Nanobody variants against a bacterial FeS cluster biogenesis protein

The site on this bacterial FeS cluster biogenesis domain-containing protein poses a problem of mixed chemistry. Its strands, helical turns and loops set leucine, isoleucine and methionine side chains beside lysines and acidic residues. Covering nonpolar surface is generally favorable, but stripping water from a charge is costly unless a partner takes its place.

The target sequence is: MKQKQIFEITDNAAKQIIKSSESTDSKDWPLRIAVNVSEDGKFNYLMGFDQSKEEDLRLKINSVEIIISPDSMIHLKNCKLDFVELDKGKGTREFIFLNPNDPAYTPPDDSLDENITHDL

The binder is a nanobody, and its starting sequence is: QLQLVESGGGLVQPGGSLRLSCEASGFTVSNHAMGWYRQAPGKQRELVAFIIDEESPFYADSVKGRFTISRDNAKNTVYLQMNSLRPEDTAIYYCAALLPRGGKLKLYWGKGTPVTVSS

Modelled complex:
């Protein structure tokens, strides 16, 4: 029997989230992940440390406590949060949402039928 | 007009089983995300299980392997099968539905059904 995760967080992303929680003195607060869908269908992602509300889904993933409201959760099924270098040679890393529910989601340019995946 | 009616709660011994039911009216359960939350005395309400569309459900870590959410579209009903019950599962269990209102999605709650797990 297969159980699907609402959300996955890679090791790279988890390390950065924990680092951010310590540098902002937010280590007692869960990370809120939210998605707002604009009238034109664009997905707008938000991340921030926040206090939980009654309705929130509270999950602990890869040592990170996260909260997601139900209206965001329907857009985040099978989504993976990663922290990667997008521009080679720049050395900057960014959070990315690998979200099959997002119409603008495009696998990385080097994605082939050969099952190329970002290591999480 | 929109209603969620939970039933099936009660008193059960540790290790026992209960099946909760949530009958919906005013909307079709198969078209919406549905879930079960619980609130133990003095604690915040928490997710137990949630089902989106026709895909595999999500469970809180504390209930994985013991609880199963399902729906019967012909009866417009969502179930929570609770096995291997423990005293810490004692709570009021709430059915919830994510429904559109005013152009946004909002979570609607039932009245709840109490579950007590005690020797």
């Amino acid at each position: 029997m297969k159980q699907k995760q609402i959300f996955e967080i890679t090791d790279n992303a988890a390390k950065q989230i924990i680092k951010s929680s310590e540098s902002t003195d937010s280590k007692d607060w869960p990370l809120r992940i939210a998605v707002n869908v604009s009238e034109d269908g664009k997905f707008n992602y938000l991340m921030g440390f926040d206090q939980s509300k009654e309705e929130d889904l509270r999950l602990k993933i890869n040592s990170v406590e996260i909260i997601i409201s139900p209206d965001s959760m329907i857009h985040l099924k099978n989504c993976k949060l990663d922290f990667v270098e997008l521009d080679k040679g720049k050395g900057t890393r960014e959070f990315i949402f690998l979200n099959p529910n997002d119409p603008a989601y495009t696998p990385p340019d080097d994605s082939l039928d050969e099952n190329i995946t970002h290591d999480l | 007009q929109l209603q969620l009616v939970e039933s099936g709660g009660g008193l059960v011994q540790p290790g026992g089983s209960l099946r909760l039911s949530c009958e919906a009216s005013g909307f079709t359960v198969s078209n919406h995300a549905m879930g079960w939350y619980r609130q133990a005395p003095g604690k915040q309400r928490e997710l137990v299980a949630f089902i989106i569309d026709e895909e595999s459900p999500f469970y809180a870590d504390s209930v994985k392997g013991r609880f199963t959410i399902s729906r019967d579209n012909a009866k417009n009903t969502v179930y929570l099968q609770m096995n291997s019950l423990r005293p810490e599962d004692t709570a009021i269990y709430y059915c919830a539905a994510l429904l559109p209102r005013g152009g946004k999605l909002k979570l609607y709650w039932g009245k709840g059904t109490p579950v007590t797990v005690s020797s």

Residues are numbered sequentially along each chain, not by an antibody scheme. All structures and outcomes here come from computation, and none was measured in an experiment. Each trial is made from the best design so far, which I call the baseline, and is compared with it.

The first trial is E55Y/F58D, in CDR2. The starting design cannot be placed reliably on the target, so its Glu55 and Phe58 have no contacts to describe. The variant is a poorer predicted binder. Its placement is also uncertain, and the effects of the two mutations cannot be separated.

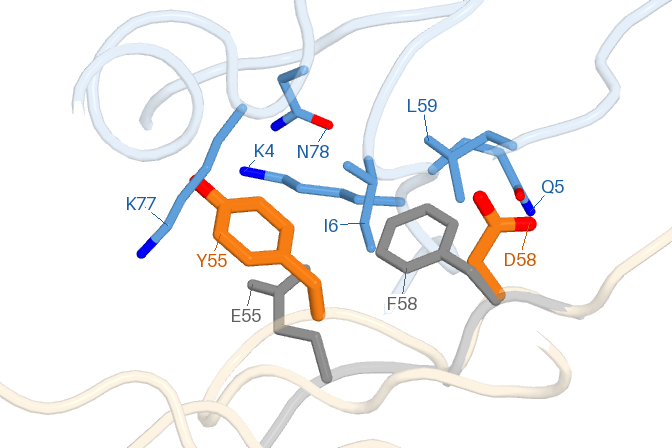
E55Y/F58D is shown with the old binder laid onto the new pose, old side chains in gray, new ones in orange, and target residues including Lys4, Ile6, Leu59 and Lys77 in blue. Dashes in these pictures mark polar contacts in a single prediction; only those that persist from model to model count as bonds in the text.

Trial 2, Y59T, swaps the binder's Tyr59, whose partners are likewise unknown, for a small branched residue. The predicted effect is negative. No dependable pose emerges to show why.

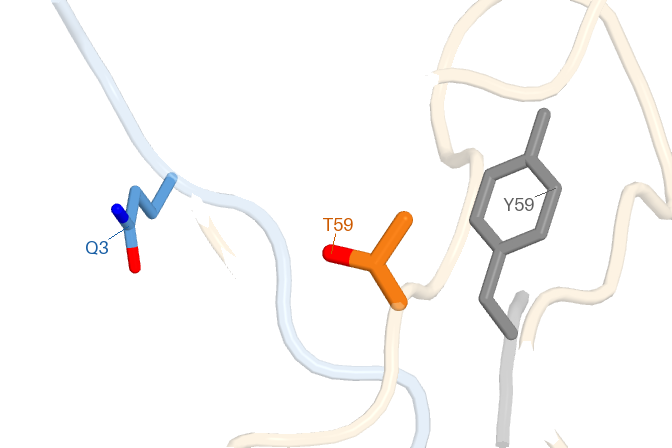
Y59T is shown with target Gln3.

Trial 3 moves to CDR3 with P100Y, replacing a proline that has no assignable contacts. This variant is inferior by the score. Removing a proline can loosen a loop, but with the complex still undefined that is only a guess.

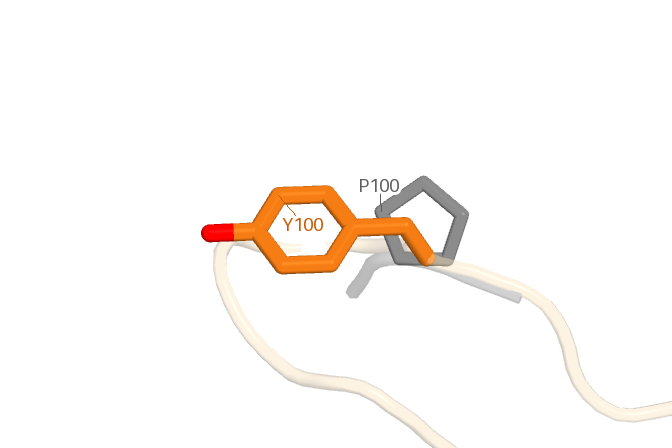
P100Y is shown, with no target residue close enough to draw.

Trial 4 is F58E alone, again on the unplaced starting design. It gives a poorer predicted binder, and the start remains the baseline. There is still no trustworthy pose, though both variants with an acid at binder position 58 have now lost ground, hinting that a carboxylate is unsuitable there.

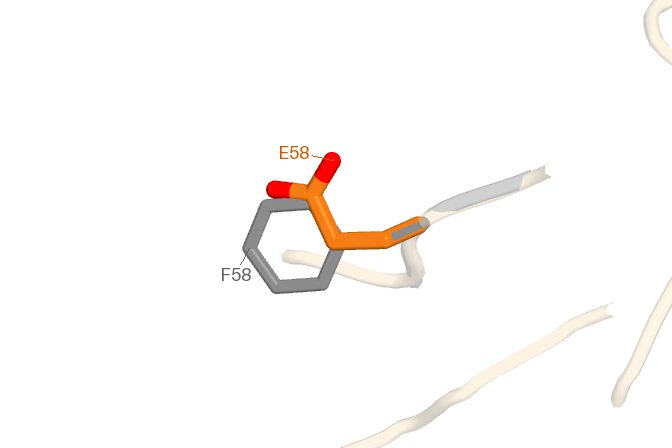
F58E is shown with the old binder laid onto the new pose and no target residue near enough to draw.

Trial 5, P57I/F58Y, replaces a CDR2 proline and adds a hydroxyl to the ring beside it, neither residue having known partners. The predicted effect is positive, and this becomes the baseline. The nanobody now takes a defined position, with its Tyr58 lying against target Ile6, Leu57 and Met73 and its Ile57 just grazing Ile6. An aromatic ring suits that nonpolar patch, but phenylalanine already offered one. The gain may come from the hydroxyl, from a backbone freed of proline, or from both.

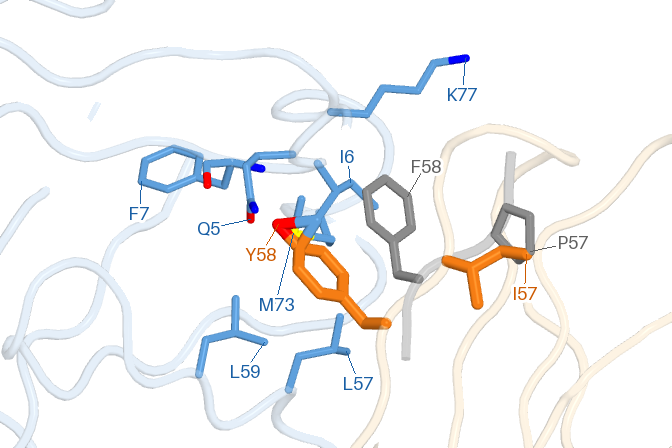
P57I/F58Y is shown among target residues including Ile6, Leu57, Leu59 and Met73.

Trial 6 is S56L. The binder's Ser56 makes only glancing contact with target Ile6, Lys77 and Asn78. The variant is superior by the score, and the mutation is carried forward. Leu56 packs against target Lys4, Ile6 and Lys77, probably because it can reach both the isoleucine and the hydrocarbon stems of the lysines. Elsewhere, binder Tyr58 gains packing with target Arg58 and a hydrogen bond to its backbone, while binder Leu107 eases away from target Glu55. Some of the benefit may therefore come from a reseating of the interface.

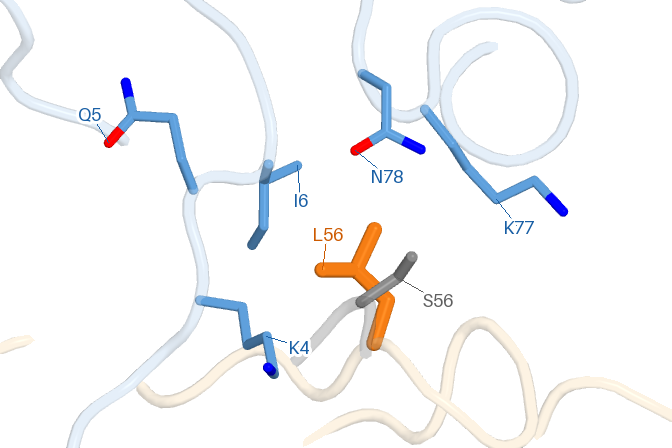
S56L is shown with target Lys4, Gln5, Ile6, Lys77 and Asn78.

Trial 7, E55S, removes the charge from the binder's Glu55, which only brushes target Lys4. The predicted effect is about neutral, so the baseline keeps its glutamate. Serine brushes the same lysine, suggesting that this side chain contributes little in the current pose.

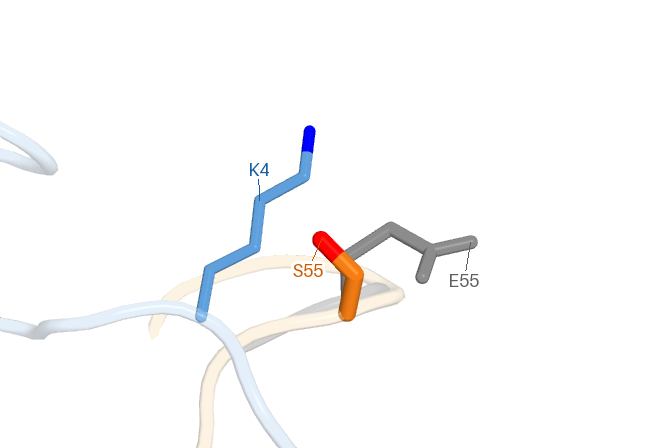
E55S is shown beside target Lys4.

Trial 8 is Y58F/L107H. Binder Tyr58 rests on target Ile6, Leu57, Arg58 and Leu59 and hydrogen bonds to the Arg58 backbone, while Leu107 in CDR3 lightly touches target Glu55. The result is a far poorer predicted binder, with no reliable pose. Loss of the tyrosine hydroxyl is a tempting explanation, since it may supply that hydrogen bond, but the more polar histidine at 107 could also be responsible.

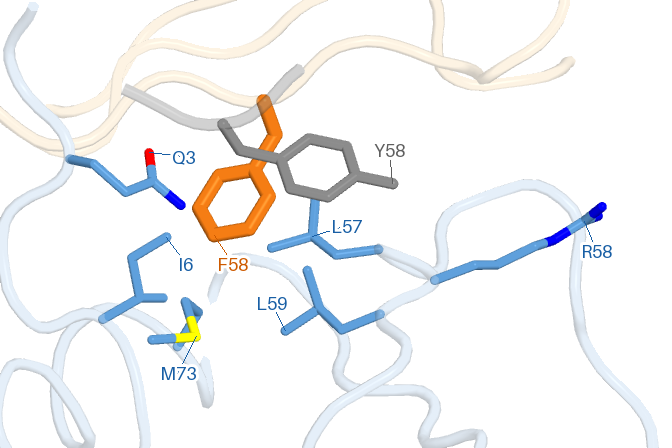
Y58F is shown with target residues including Ile6, Leu57, Arg58 and Leu59.

Trial 9, D53E/Y58Q, changes the same tyrosine along with binder Asp53, which forms a salt bridge with target Lys77. The predicted effect is strongly negative, and the nanobody no longer has a clear position. Glutamine can hydrogen bond but lacks a broad ring to lay on the target's strands, and glutamate keeps the charge while carrying it farther out. Either change could spoil the fit.

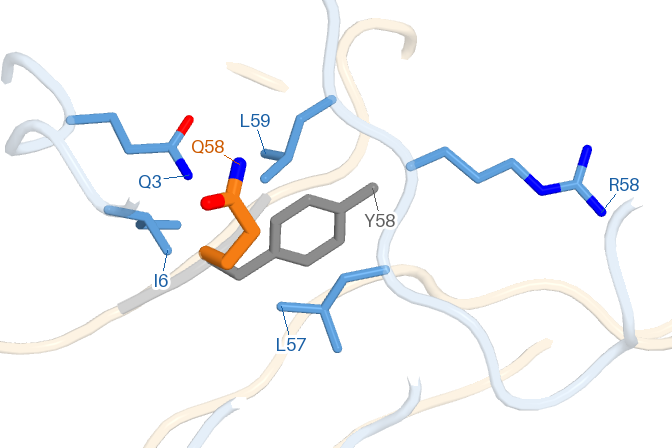
Y58Q is shown with the variant laid onto the earlier design's pose, near target Gln3, Ile6, Leu57, Arg58 and Leu59.

Trial 10 is Y59H, at a binder tyrosine that only skims target Gln3. By the score, the variant is far inferior. His59 has no persistent contact with the target, and other interactions disappear: the salt bridge from binder Arg45 to target Glu54, the packing of binder Ile52 on target Ile6, and that of binder Tyr58 on target Arg58. I infer that Tyr59 supports the shape of the binding face, which would also fit the earlier result with threonine.

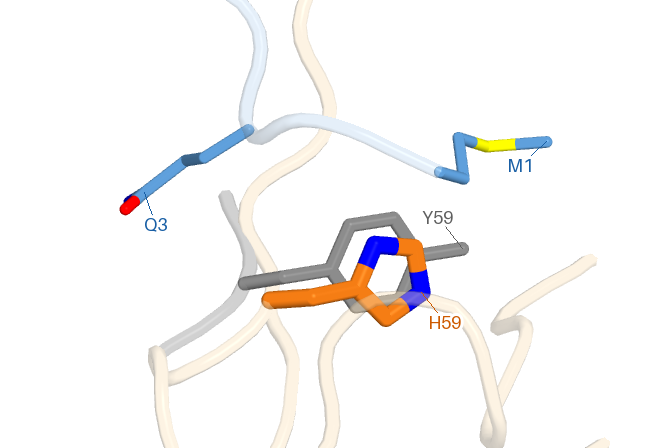
Y59H is shown with target Met1 and Gln3.

Trial 11, L105P, alters a CDR3 leucine that leans on target Ile74. The variant is a poorer predicted binder. Pro105 packs against both Asp71 and Ile74 of the target, so lost contact does not explain the result. Proline may constrain the loop unfavorably or crowd the aspartate.

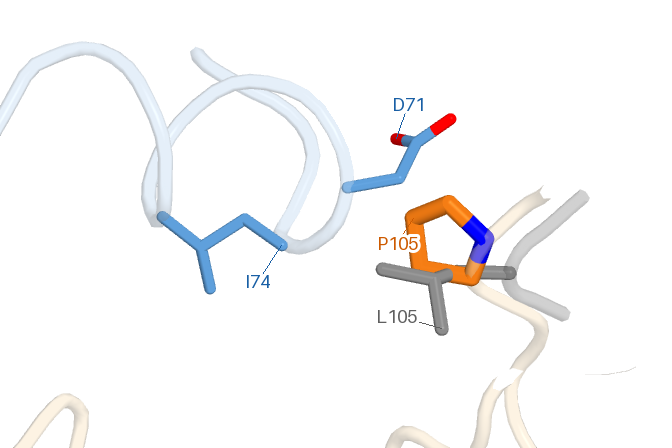
L105P is shown with target Asp71 and Ile74.

Trial 12 is A33V/D53W. Ala33 in CDR1 just reaches target Ile74, and binder Asp53 pairs with target Lys77. The predicted effect is large and negative, and no dependable complex remains. Tryptophan cannot make the salt bridge and adds considerable bulk, a plausible cause, although valine might also be too large for position 33.

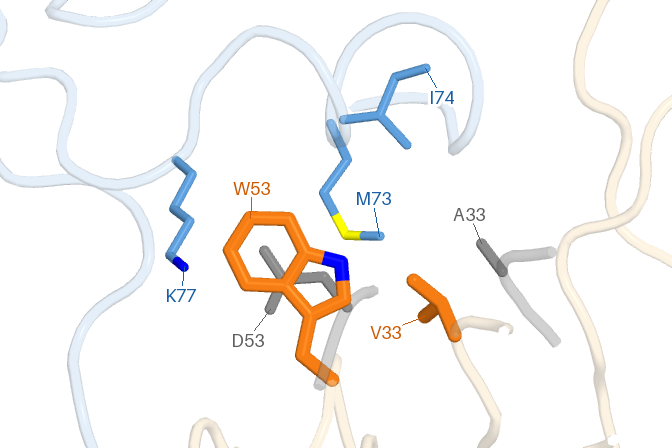
A33V/D53W is shown with target Met73, Ile74 and Lys77.

Trial 13, L56R/L105I, changes two binder leucines, the first lying against target Lys4, Ile6 and Lys77 and the second against Ile74. This is a much poorer predicted binder, and its placement is uncertain. An arginine between two lysines would be expected to meet repulsion, but the branched isoleucine in CDR3 may share the blame.

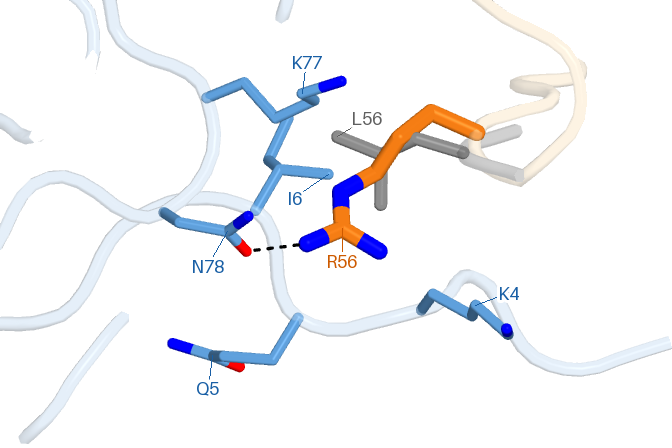
L56R is shown with target residues including Lys4, Ile6 and Lys77.

Trial 14, I52V, trims one carbon from binder Ile52, which nestles among target Ile6, Met73, Ile74 and Lys77. The variant is far inferior by the score. Val52 keeps no steady contact with the target, and binder Leu98 loses its packing on target Asp71. New packing of binder Phe50 on target Leu57 and binder Leu107 on target Glu55 does not compensate. Isoleucine seems to have the reach to bridge the target's strand and helix, where valine falls short.

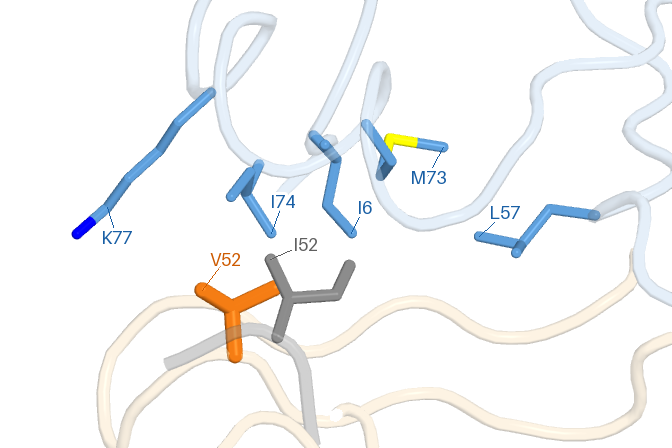
I52V is shown with target Ile6, Leu57, Met73, Ile74 and Lys77.

Trial 15 is L105D, putting an acid in place of the binder leucine that rests on target Ile74. The variant is a better predicted binder and becomes the baseline. Asp105 only grazes target Asp71 and Ile74, and these contacts do not explain the gain, particularly with another acid nearby. In this model, binder Leu107 packs on target Glu55 and Pro70, and binder Glu55 forms a salt bridge with target Lys4. Perhaps a small polar residue at 105 lets the interface settle in a way that the nonpolar ones do not.

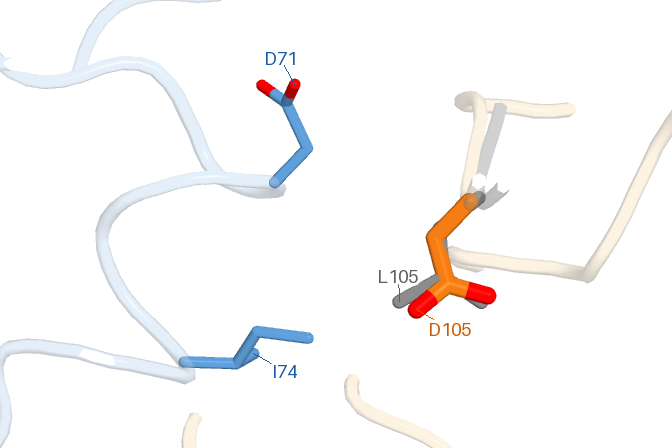
L105D is shown with target Asp71 and Ile74.

Trial 16 is D53Y/L107V. Binder Asp53 still pairs with target Lys77, and binder Leu107 lies on target Glu55 and Pro70. The predicted effect is strongly negative, so the baseline stands. The variant cannot be placed with confidence. Tyrosine removes the charge that complements the lysine and valine shortens a packing side chain, and either may account for the loss.

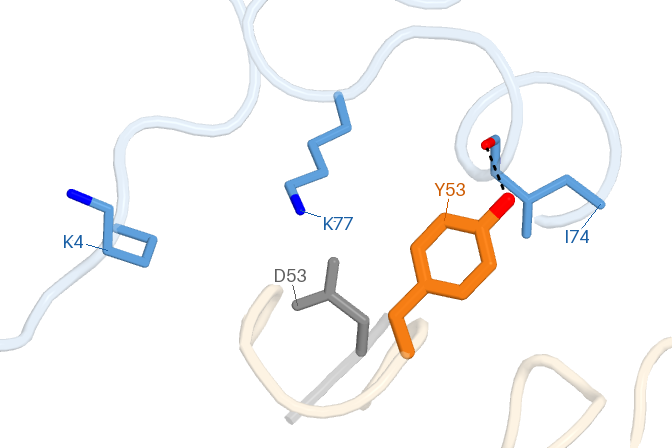
D53Y is shown with target Lys4, Ile74 and Lys77.

The best design overall is that of trial 15, carrying S56L/P57I/F58Y/L105D. It is a far better predicted binder than the start, though its modelled interface is only moderately certain.

Its sequence is: QLQLVESGGGLVQPGGSLRLSCEASGFTVSNHAMGWYRQAPGKQRELVAFIIDEELIYYADSVKGRFTISRDNAKNTVYLQMNSLRPEDTAIYYCAALLPRGGKDKLYWGKGTPVTVSS

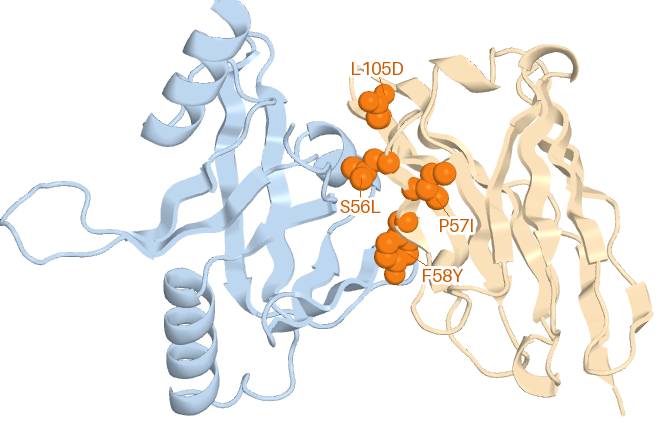
The whole final complex is shown with the target in pale blue, the binder in pale orange, and the side chains that differ from the start as orange spheres.

The predictions favor a binder whose CDR2 covers the nonpolar patch around target Ile6, Leu57, Leu59 and Met73. That means a full-length isoleucine at binder position 52, a leucine at 56 against the flanking lysines, and a tyrosine at 58 that both packs and hydrogen bonds to the target backbone, tested together with isoleucine at 57. Tyr59 appears worth keeping as support, and Asp53 as the partner of target Lys77, although Asp53 is never changed alone.

Around that center, framework residues Tyr37, Gln44, Arg45 and Leu47 meet the target between Glu54 and Arg58, while binder Phe50, Leu98 and Leu107 gather around target Pro70. Binder position 55 tolerates serine, and at 105 the predictions prefer aspartate to leucine or proline. They disfavor shortening Ile52, replacing Tyr59 with threonine or histidine, and placing an acid at 58. On the weaker evidence of paired mutations, they also argue against a positive charge at 56, an aromatic ring at 53, and giving up Tyr58 or Leu107.